# Nanobody variants against a Mycobacteriales terminase

The surface this nanobody covers on a Mycobacteriales terminase is mostly helical, with exposed hydrophobic side chains, several acidic residues and an adjoining loop.

Target sequence: MNLQEPGQEFYDSVLAEFDFTGEPGKLAILERAARTTDRIAQLEQAAAQAPLMVKGSQGQQVISPLIAEARAQTSLLEKLIKALGLPATDEEELEKREKRTRAARKAANARWGARS

Starting nanobody: EVQLLESGGGEVQPGGSLRLSCAASGFIFITLAMSWYRQAPGKQREWVSTITSNGRTYYAESVKGRFTISRDNAKNTLYLQMSSLRAEDTAVYYCAKAKGSARLVAKNEDDYDYWGQGTLVTVKP

Co-folded model of the target and the binder:
């Protein structure tokens, strides 16, 4: 995985606090969120070196494409964090752990009983 | 660079309510844990509340049930809703940013690297 410091820090901090055992789809979301974090940092760094307003195609003043894209990527990142389904309460954490145990037992039973 | 600007402090009567705000800029807000601390005259700074980037909240025992921490990621703003205020809540309240560029959870004071100037809350005796 080719992450810069912000994305790597985000990735590591999530894995240090949350268990993604048996959730490969969530790990893929985590990687995308980490890459998005890096992109936001890159866009904000570039925007700090550029004018806030630029000329649009009609000659009108518009907000910099760098700033606009940084805002769009920030909105995406918020959705990706939500999609990770990280437990926000102890009750949610217990329920997630129970669901993981049931899913593992069901998968083991399905393999055990498979005949095709 | 990093800026944290607290507001909303003032004088209130016991049992009153206040809402503190902390406007943040200069960093990616939505990836970082944020906290409120307070310091009463002559005392050490004490932890009040933490909100993680995924919205999990933690409270000091002395404020549980009376204070609510929240964040508005669209506005890069941290809030502390205080109710049922008591004289012992009198303090300067500080907003604090977790270290680094992206840390979802931070519980220890050493995990915070930028602090606001503070906003004074006075609960009359």
């Amino acid at each position: 995985m080719n992450l810069q410091e912000p994305g790597q820090e985000f990735y590591d901090s999530v894995l240090a606090e949350f268990d993604f055992t048996g959730e490969p789809g969530k790990l893929a979301i985590l990687e995308r969120a980490a890459r998005t974090t890096d992109r936001i940092a890159q866009l904000e760094q570039a925007a700090a070196q550029a004018p806030l307003m630029v000329k649009g195609s009609q000659g009108q003043q518009v907000i910099s494409p760098l700033i606009a894209e940084a805002r769009a990527q920030t909105s995406l990142l918020e959705k990706l964090i939500k999609a990770l389904g990280l437990p926000a309460t102890d009750e949610e954490e217990l329920e997630k752990r129970e669901k993981r145990t049931r899913a593992a037992r069901k998968a083991a039973n399905a393999r055990w009983g498979a005949r095709s | 660079e990093v800026q944290l600007l607290e507001s909303g402090g003032g004088e209130v009567q016991p049992g009153g309510s206040l809402r503190l705000s902390c406007a943040a800029s200069g960093f990616i807000f939505i990836t970082l844990a944020m906290s409120w601390y307070r310091q009463a005259p002559g005392k050490q700074r004490e932890w009040v509340s933490t909100i993680t980037s995924n919205g999990r909240t933690y409270y000091a025992e002395s404020v549980k049930g009376r204070f609510t921490i929240s964040r508005d990621n669209a506005k890069n703003t941290l809030y502390l809703q205080m109710s049922s205020l008591r004289a012992e809540d009198t303090a300067v309240y500080y907003c604090a940013k977790a270290k680094g560029s992206a840390r979802l959870v931070a519980k220890n004071e050493d995990d915070y690297d930028y602090w606001g100037q503070g906003t004074l809350v006075t609960v009359k005796p």

All structures here come from a model, and all effects on binding are predictions drawn from those structures, not measurements. Numbering is sequential along each chain, without an antibody scheme.

At the start, the binder's CDR1 lies against target F10, I40, A41, L77 and E78, CDR2 follows the loop from L86 to D90, and CDR3 meets the stretch from P6 to E17. Each mutant is built on and compared with the best design so far, the incumbent.

1. What happens with T31I+R103I, which puts isoleucines in CDR1 and CDR3? The calculation disfavors it. In the incumbent, T31 rests on target F10 and R103 grazes target S13. The mutant cannot be placed reliably, so its contacts offer no explanation.

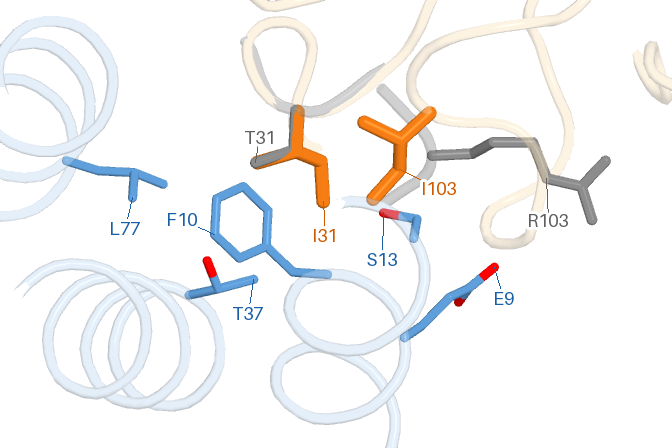
T31I+R103I is laid onto the incumbent's pose near target F10 and S13, with old side chains gray, new ones orange and target residues blue. In every panel, a dashed line is a polar contact in that particular model; a bond that most other predictions lack is treated as absent in the text.

2. How does T31S+R56Y fare? It is strongly disfavored. Serine lacks the methyl group of T31, and tyrosine cannot make the salt bridges that R56, in CDR2, forms with target D90 and E93. Either loss could matter, but the mutant's pose is uncertain.

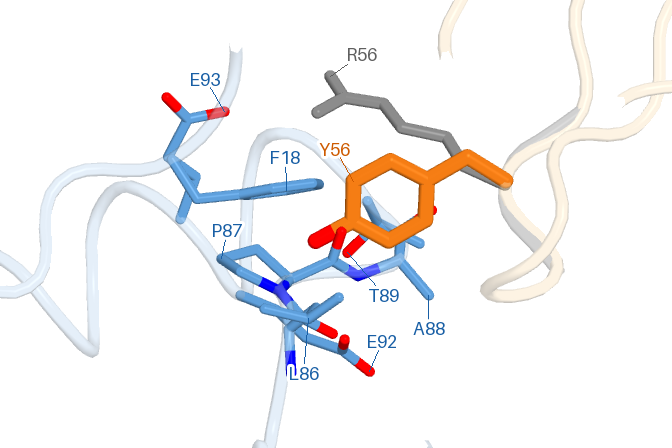
R56Y is overlaid on the incumbent's pose beside target A88, T89 and E93.

3. What about S53F+R103S, in CDR2 and CDR3? This pair is favored and becomes the incumbent. Where S53 had no stable partner, F53 nestles among target F10, V14, I81 and L86. S103 meets target E17 and makes a backbone hydrogen bond to it, while in the shifted pose binder I30 reaches target I81. Covering hydrophobic surface with a ring is a plausible reason, though neither replacement is tested alone.

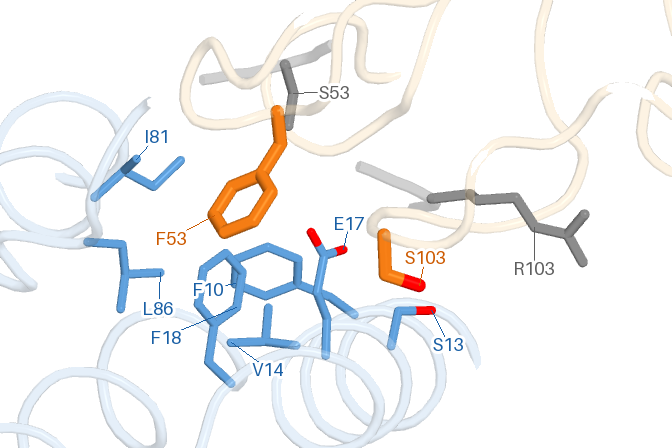
S53F+R103S is shown with target F10, V14, E17, I81 and L86.

4. Where does R56K+S101W stand? It is disfavored by the calculation. K56 settles on target A88, which R56 now only brushes. In CDR3, however, S101 hydrogen-bonds with target F10 and S13, whereas W101 merely skims S13. Those lost bonds may outweigh a new contact between binder A102 and target F10.

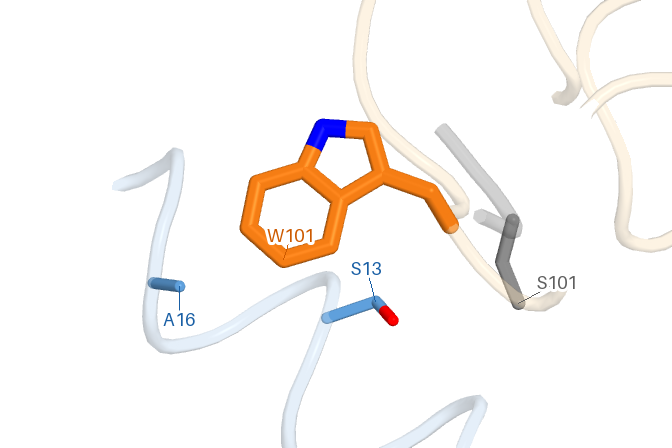
S101W appears near target S13 and A16, with the old binder laid onto the new pose.

5. What comes of making CDR2 more hydrophobic with N54I+R56W? The calculation strongly disfavors it. I54 touches target L86 as N54 did, and in a shifted pose W56 lies against target F18 and P87 through T89, hydrogen-bonding to the P87 backbone. These fuller contacts do not explain the result.

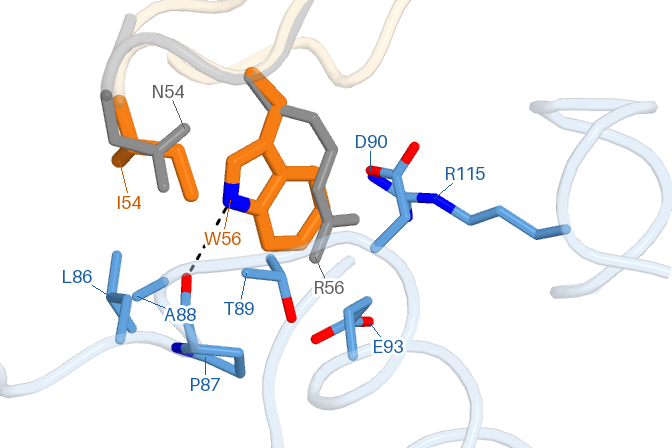
N54I+R56W is shown along target L86 to D90, with the old binder laid onto the new pose.

6. Does T57H, in CDR2, make a difference? The calculation is essentially indifferent, and the incumbent stays. Neither side chain holds a steady contact with the target, although the pose moves and binder A102 meets target E17.

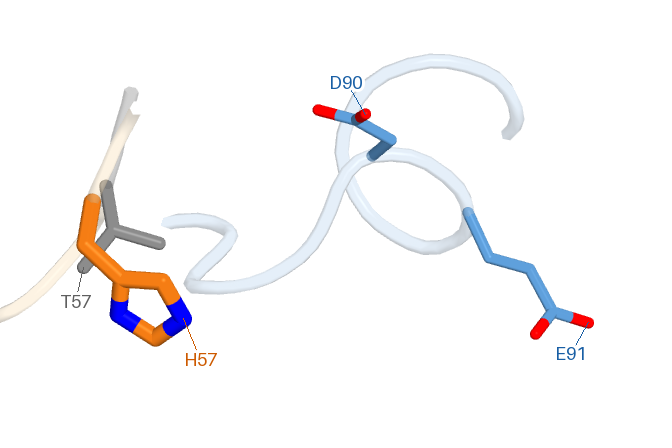
T57H is shown with target D90 and E91.

7. And T57V? It too comes out about level and is not kept. Exchanging a hydroxyl for a methyl probably matters little because neither residue engages the target.

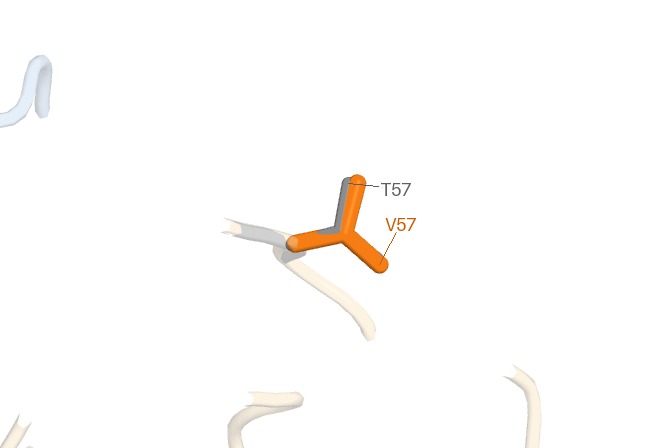
T57V is shown with the old binder laid onto the new pose and no target residue near enough to draw.

8. What does I28V, one carbon fewer in CDR1, do? It is favored and carried forward. Valine keeps isoleucine's contacts with target T37, I40 and A41, and the binder's framework residue N76 gains a hydrogen bond to target E44. The smaller side chain may let the framework approach this helix.

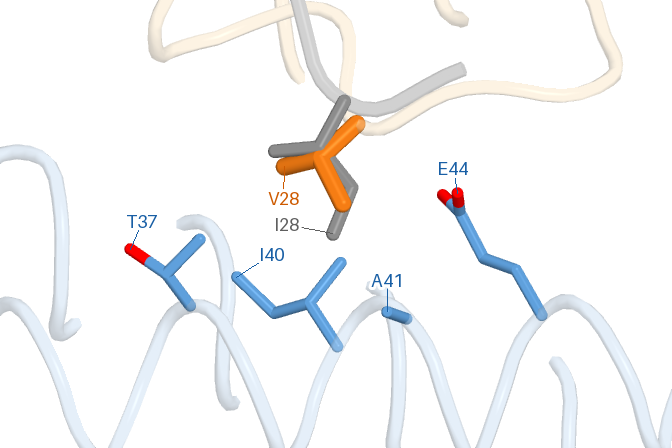
I28V faces target T37, I40, A41 and E44.

9. How are two glutamines, V28Q+T52Q, received? They are heavily disfavored. Q28 hydrogen-bonds to the backbone of target T37 but gives up I40 and A41, and binder N76 loses its bond to target E44. Position 52 in CDR2 has no steady contact either way, so suspicion falls, without proof, on a long polar residue in a compact nonpolar site.

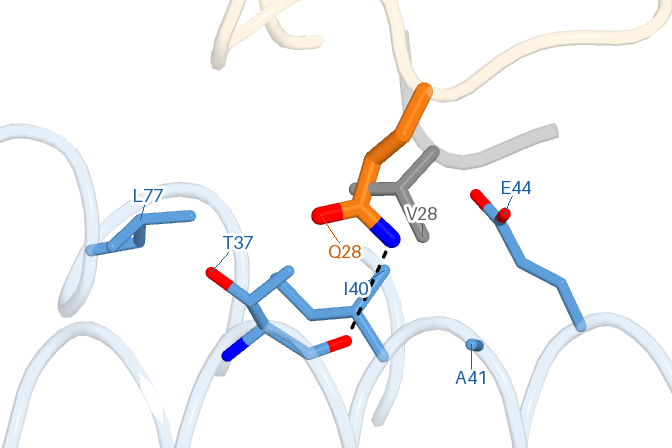
V28Q is shown with target T37, I40, A41 and E44.

10. What follows from T31V+F53S? The calculation disfavors it by a wide margin. The pose shifts, and V31 adds target L77 to the F10 and T37 contacts of T31. Meanwhile S53 only grazes target I81, where F53 covered F10, I81 and L86. Losing the ring is the likelier cause.

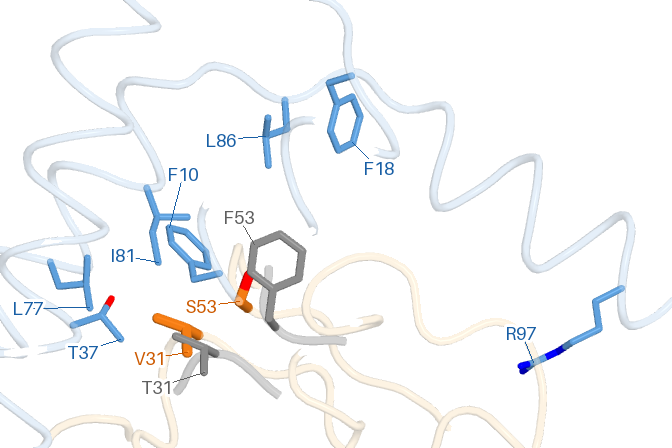
T31V+F53S appears among target F10, T37, L77, I81 and L86.

11. How does a charge in CDR1, I30R, compare? It is disfavored. Arginine retains contact with target L77 and I81 and forms a salt bridge with E78. The pose moves, however, and while binder N54 gains a hydrogen bond to the backbone of target P87, binder N76 loses target E44. The salt bridge apparently does not make up for isoleucine's fit.

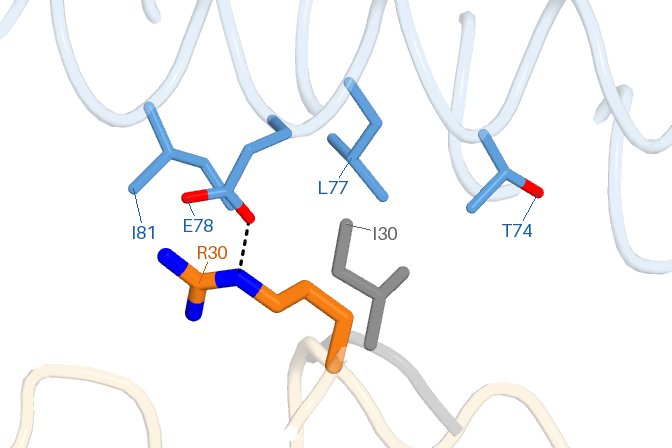
I30R lies beside target T74, L77, E78 and I81.

12. What is the verdict on L32Y+S103M, in CDR1 and CDR3? The calculation favors it, making it the incumbent. Y32 brushes target E9, where L32 had no stable contact, and M103 trades serine's light touch on target E17 for equally light ones on T101 and R102. The benefit may be indirect: binder R56 gains a hydrogen bond to the backbone of target L86, and binder Y58 and S101 settle on target L94 and E9, respectively.

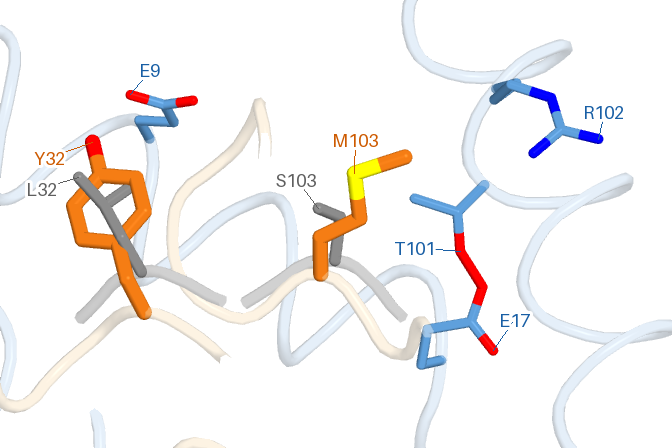
L32Y+S103M is shown with target E9, E17, T101 and R102.

13. What if two side chains grow, in I30Y+A102V? This mutant is strongly disfavored. Y30 keeps target L77, E78 and I81 but loses T74, while V102 extends from target F10 to S13 and V14. Binder Y32 gains a hydrogen bond to target E9, but binder F53 and R56 lose their holds on target F10 and L86, respectively. Crowding by either replacement could be responsible.

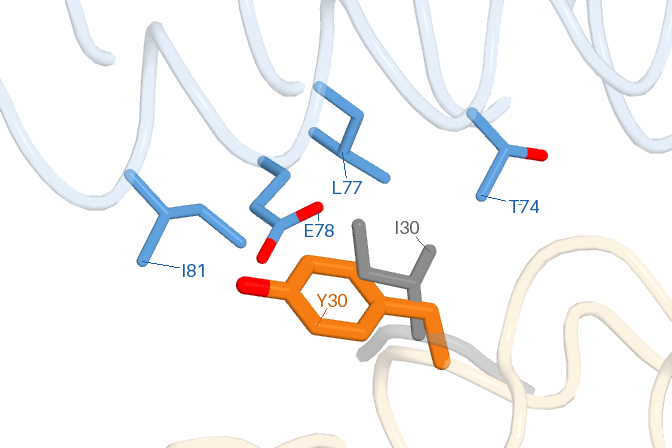
I30Y is drawn against target T74, L77, E78 and I81.

14. And I30S on its own? The calculation disfavors it sharply. Isoleucine spans target T74, L77, E78 and I81, whereas serine scarcely reaches T74 and E78. Binder S101 also loses its backbone hydrogen bond to target E9. This helix face seems to need more hydrocarbon than serine offers.

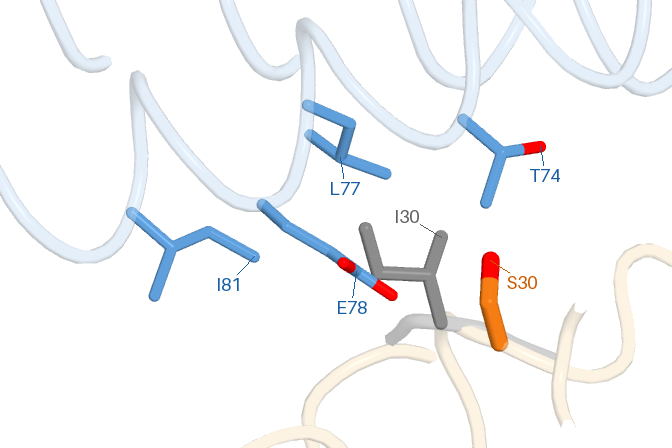
I30S is shown opposite target T74, L77, E78 and I81.

15. How does L104H, in CDR3, turn out? It is roughly a tie, so leucine stays. L104 sits against target E17, F18, L94 and R97, while histidine makes only glancing contacts, and binder R56 loses its bond to target L86. The contacts do not explain why this costs so little.

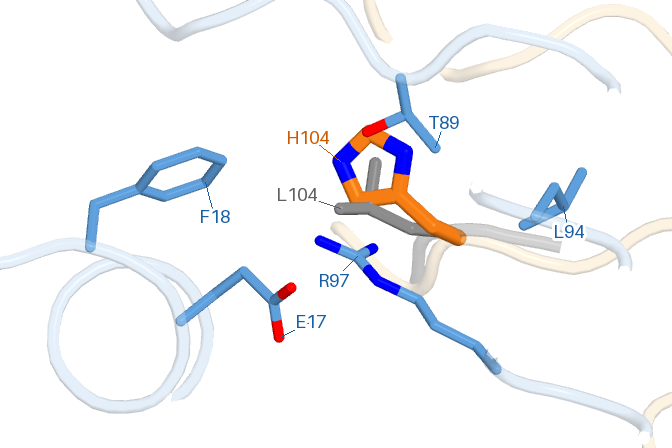
L104H is surrounded by target E17, F18, T89, L94 and R97.

16. What of S101M+N108Y, both in CDR3? It is neither favored nor disfavored, and the incumbent remains. M101 keeps the backbone hydrogen bonds to target E9 and S13 and adds contact with P6 and F10. Y108 leans on target E98 and R102, where N108 only skimmed E95 and E98. Binder K64 gains a salt bridge to target E91, but binder R56 and A102 lose target L86 and F10, respectively, so gains and losses may cancel.

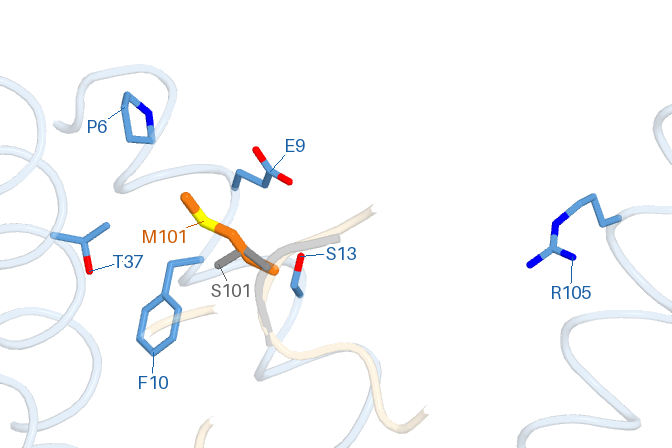
S101M appears with target P6, E9, F10 and S13.

17. Which way does F53N+S101Y go? It is strongly disfavored by the calculation. N53 hardly touches target F10 and I81, leaving the cluster that F53 covered. In the shifted pose, Y101 reaches target F18 and L86 but loses the bond to E9, and binder R56, Y58 and A102 also lose contacts. Both mutants that remove F53 fare badly, which suggests the ring matters, though each carries a second replacement.

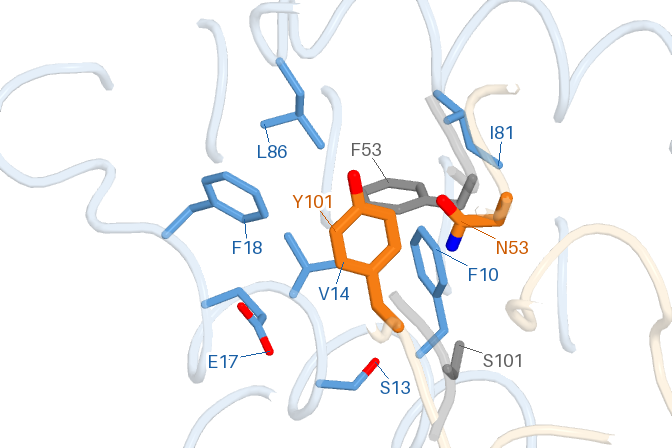
F53N+S101Y is shown with target F10, S13, F18, I81 and L86.

The best design overall is mutant 12, which carries I28V+L32Y+S53F+R103M relative to the start and is strongly favored over it, with a confidently predicted interface.

Final nanobody: EVQLLESGGGEVQPGGSLRLSCAASGFVFITYAMSWYRQAPGKQREWVSTITFNGRTYYAESVKGRFTISRDNAKNTLYLQMSSLRAEDTAVYYCAKAKGSAMLVAKNEDDYDYWGQGTLVTVKP

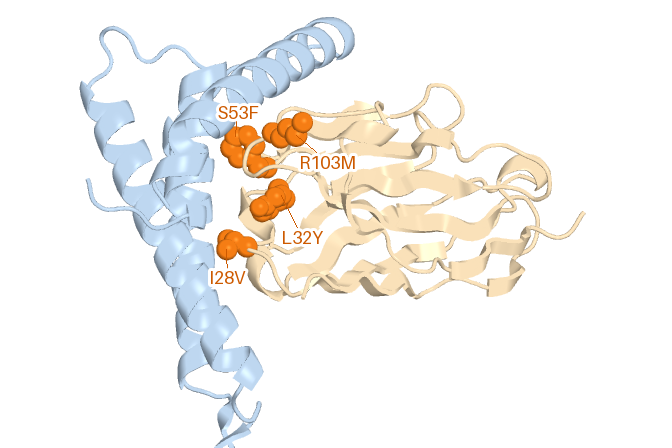
The whole final complex shows the target in pale blue and the binder in pale orange, with I28V+L32Y+S53F+R103M as orange spheres.

What, then, does this target want? The predictions favor hydrophobic side chains sized to their sites: valine at binder position 28 against target T37, I40 and A41, isoleucine at 30 across T74, L77, E78 and I81, and phenylalanine at 53 among F10, V14, I81 and L86. Single replacements support the first two, while the third rests on pairs.

Around this core, the favored design makes hydrogen bonds from binder R56 and Y58 to the target loop's backbone, from N76 to target E44, and from the S101 backbone to target E9 and S13. Its CDR3 also covers target L94 and E98, and binder D111 forms a salt bridge with target R102. Binder Y32 and M103 are favored together, and positions 57 and 104 tolerate the replacements tried.

The predictions argue against small polar or charged residues at binder position 30. Less directly, they argue against polar residues at 28 and 53, enlarging 30 and 102 together, aromatic rings at 101, and replacing T31 or R56. An extra salt bridge or more contact does not by itself ensure better predicted binding.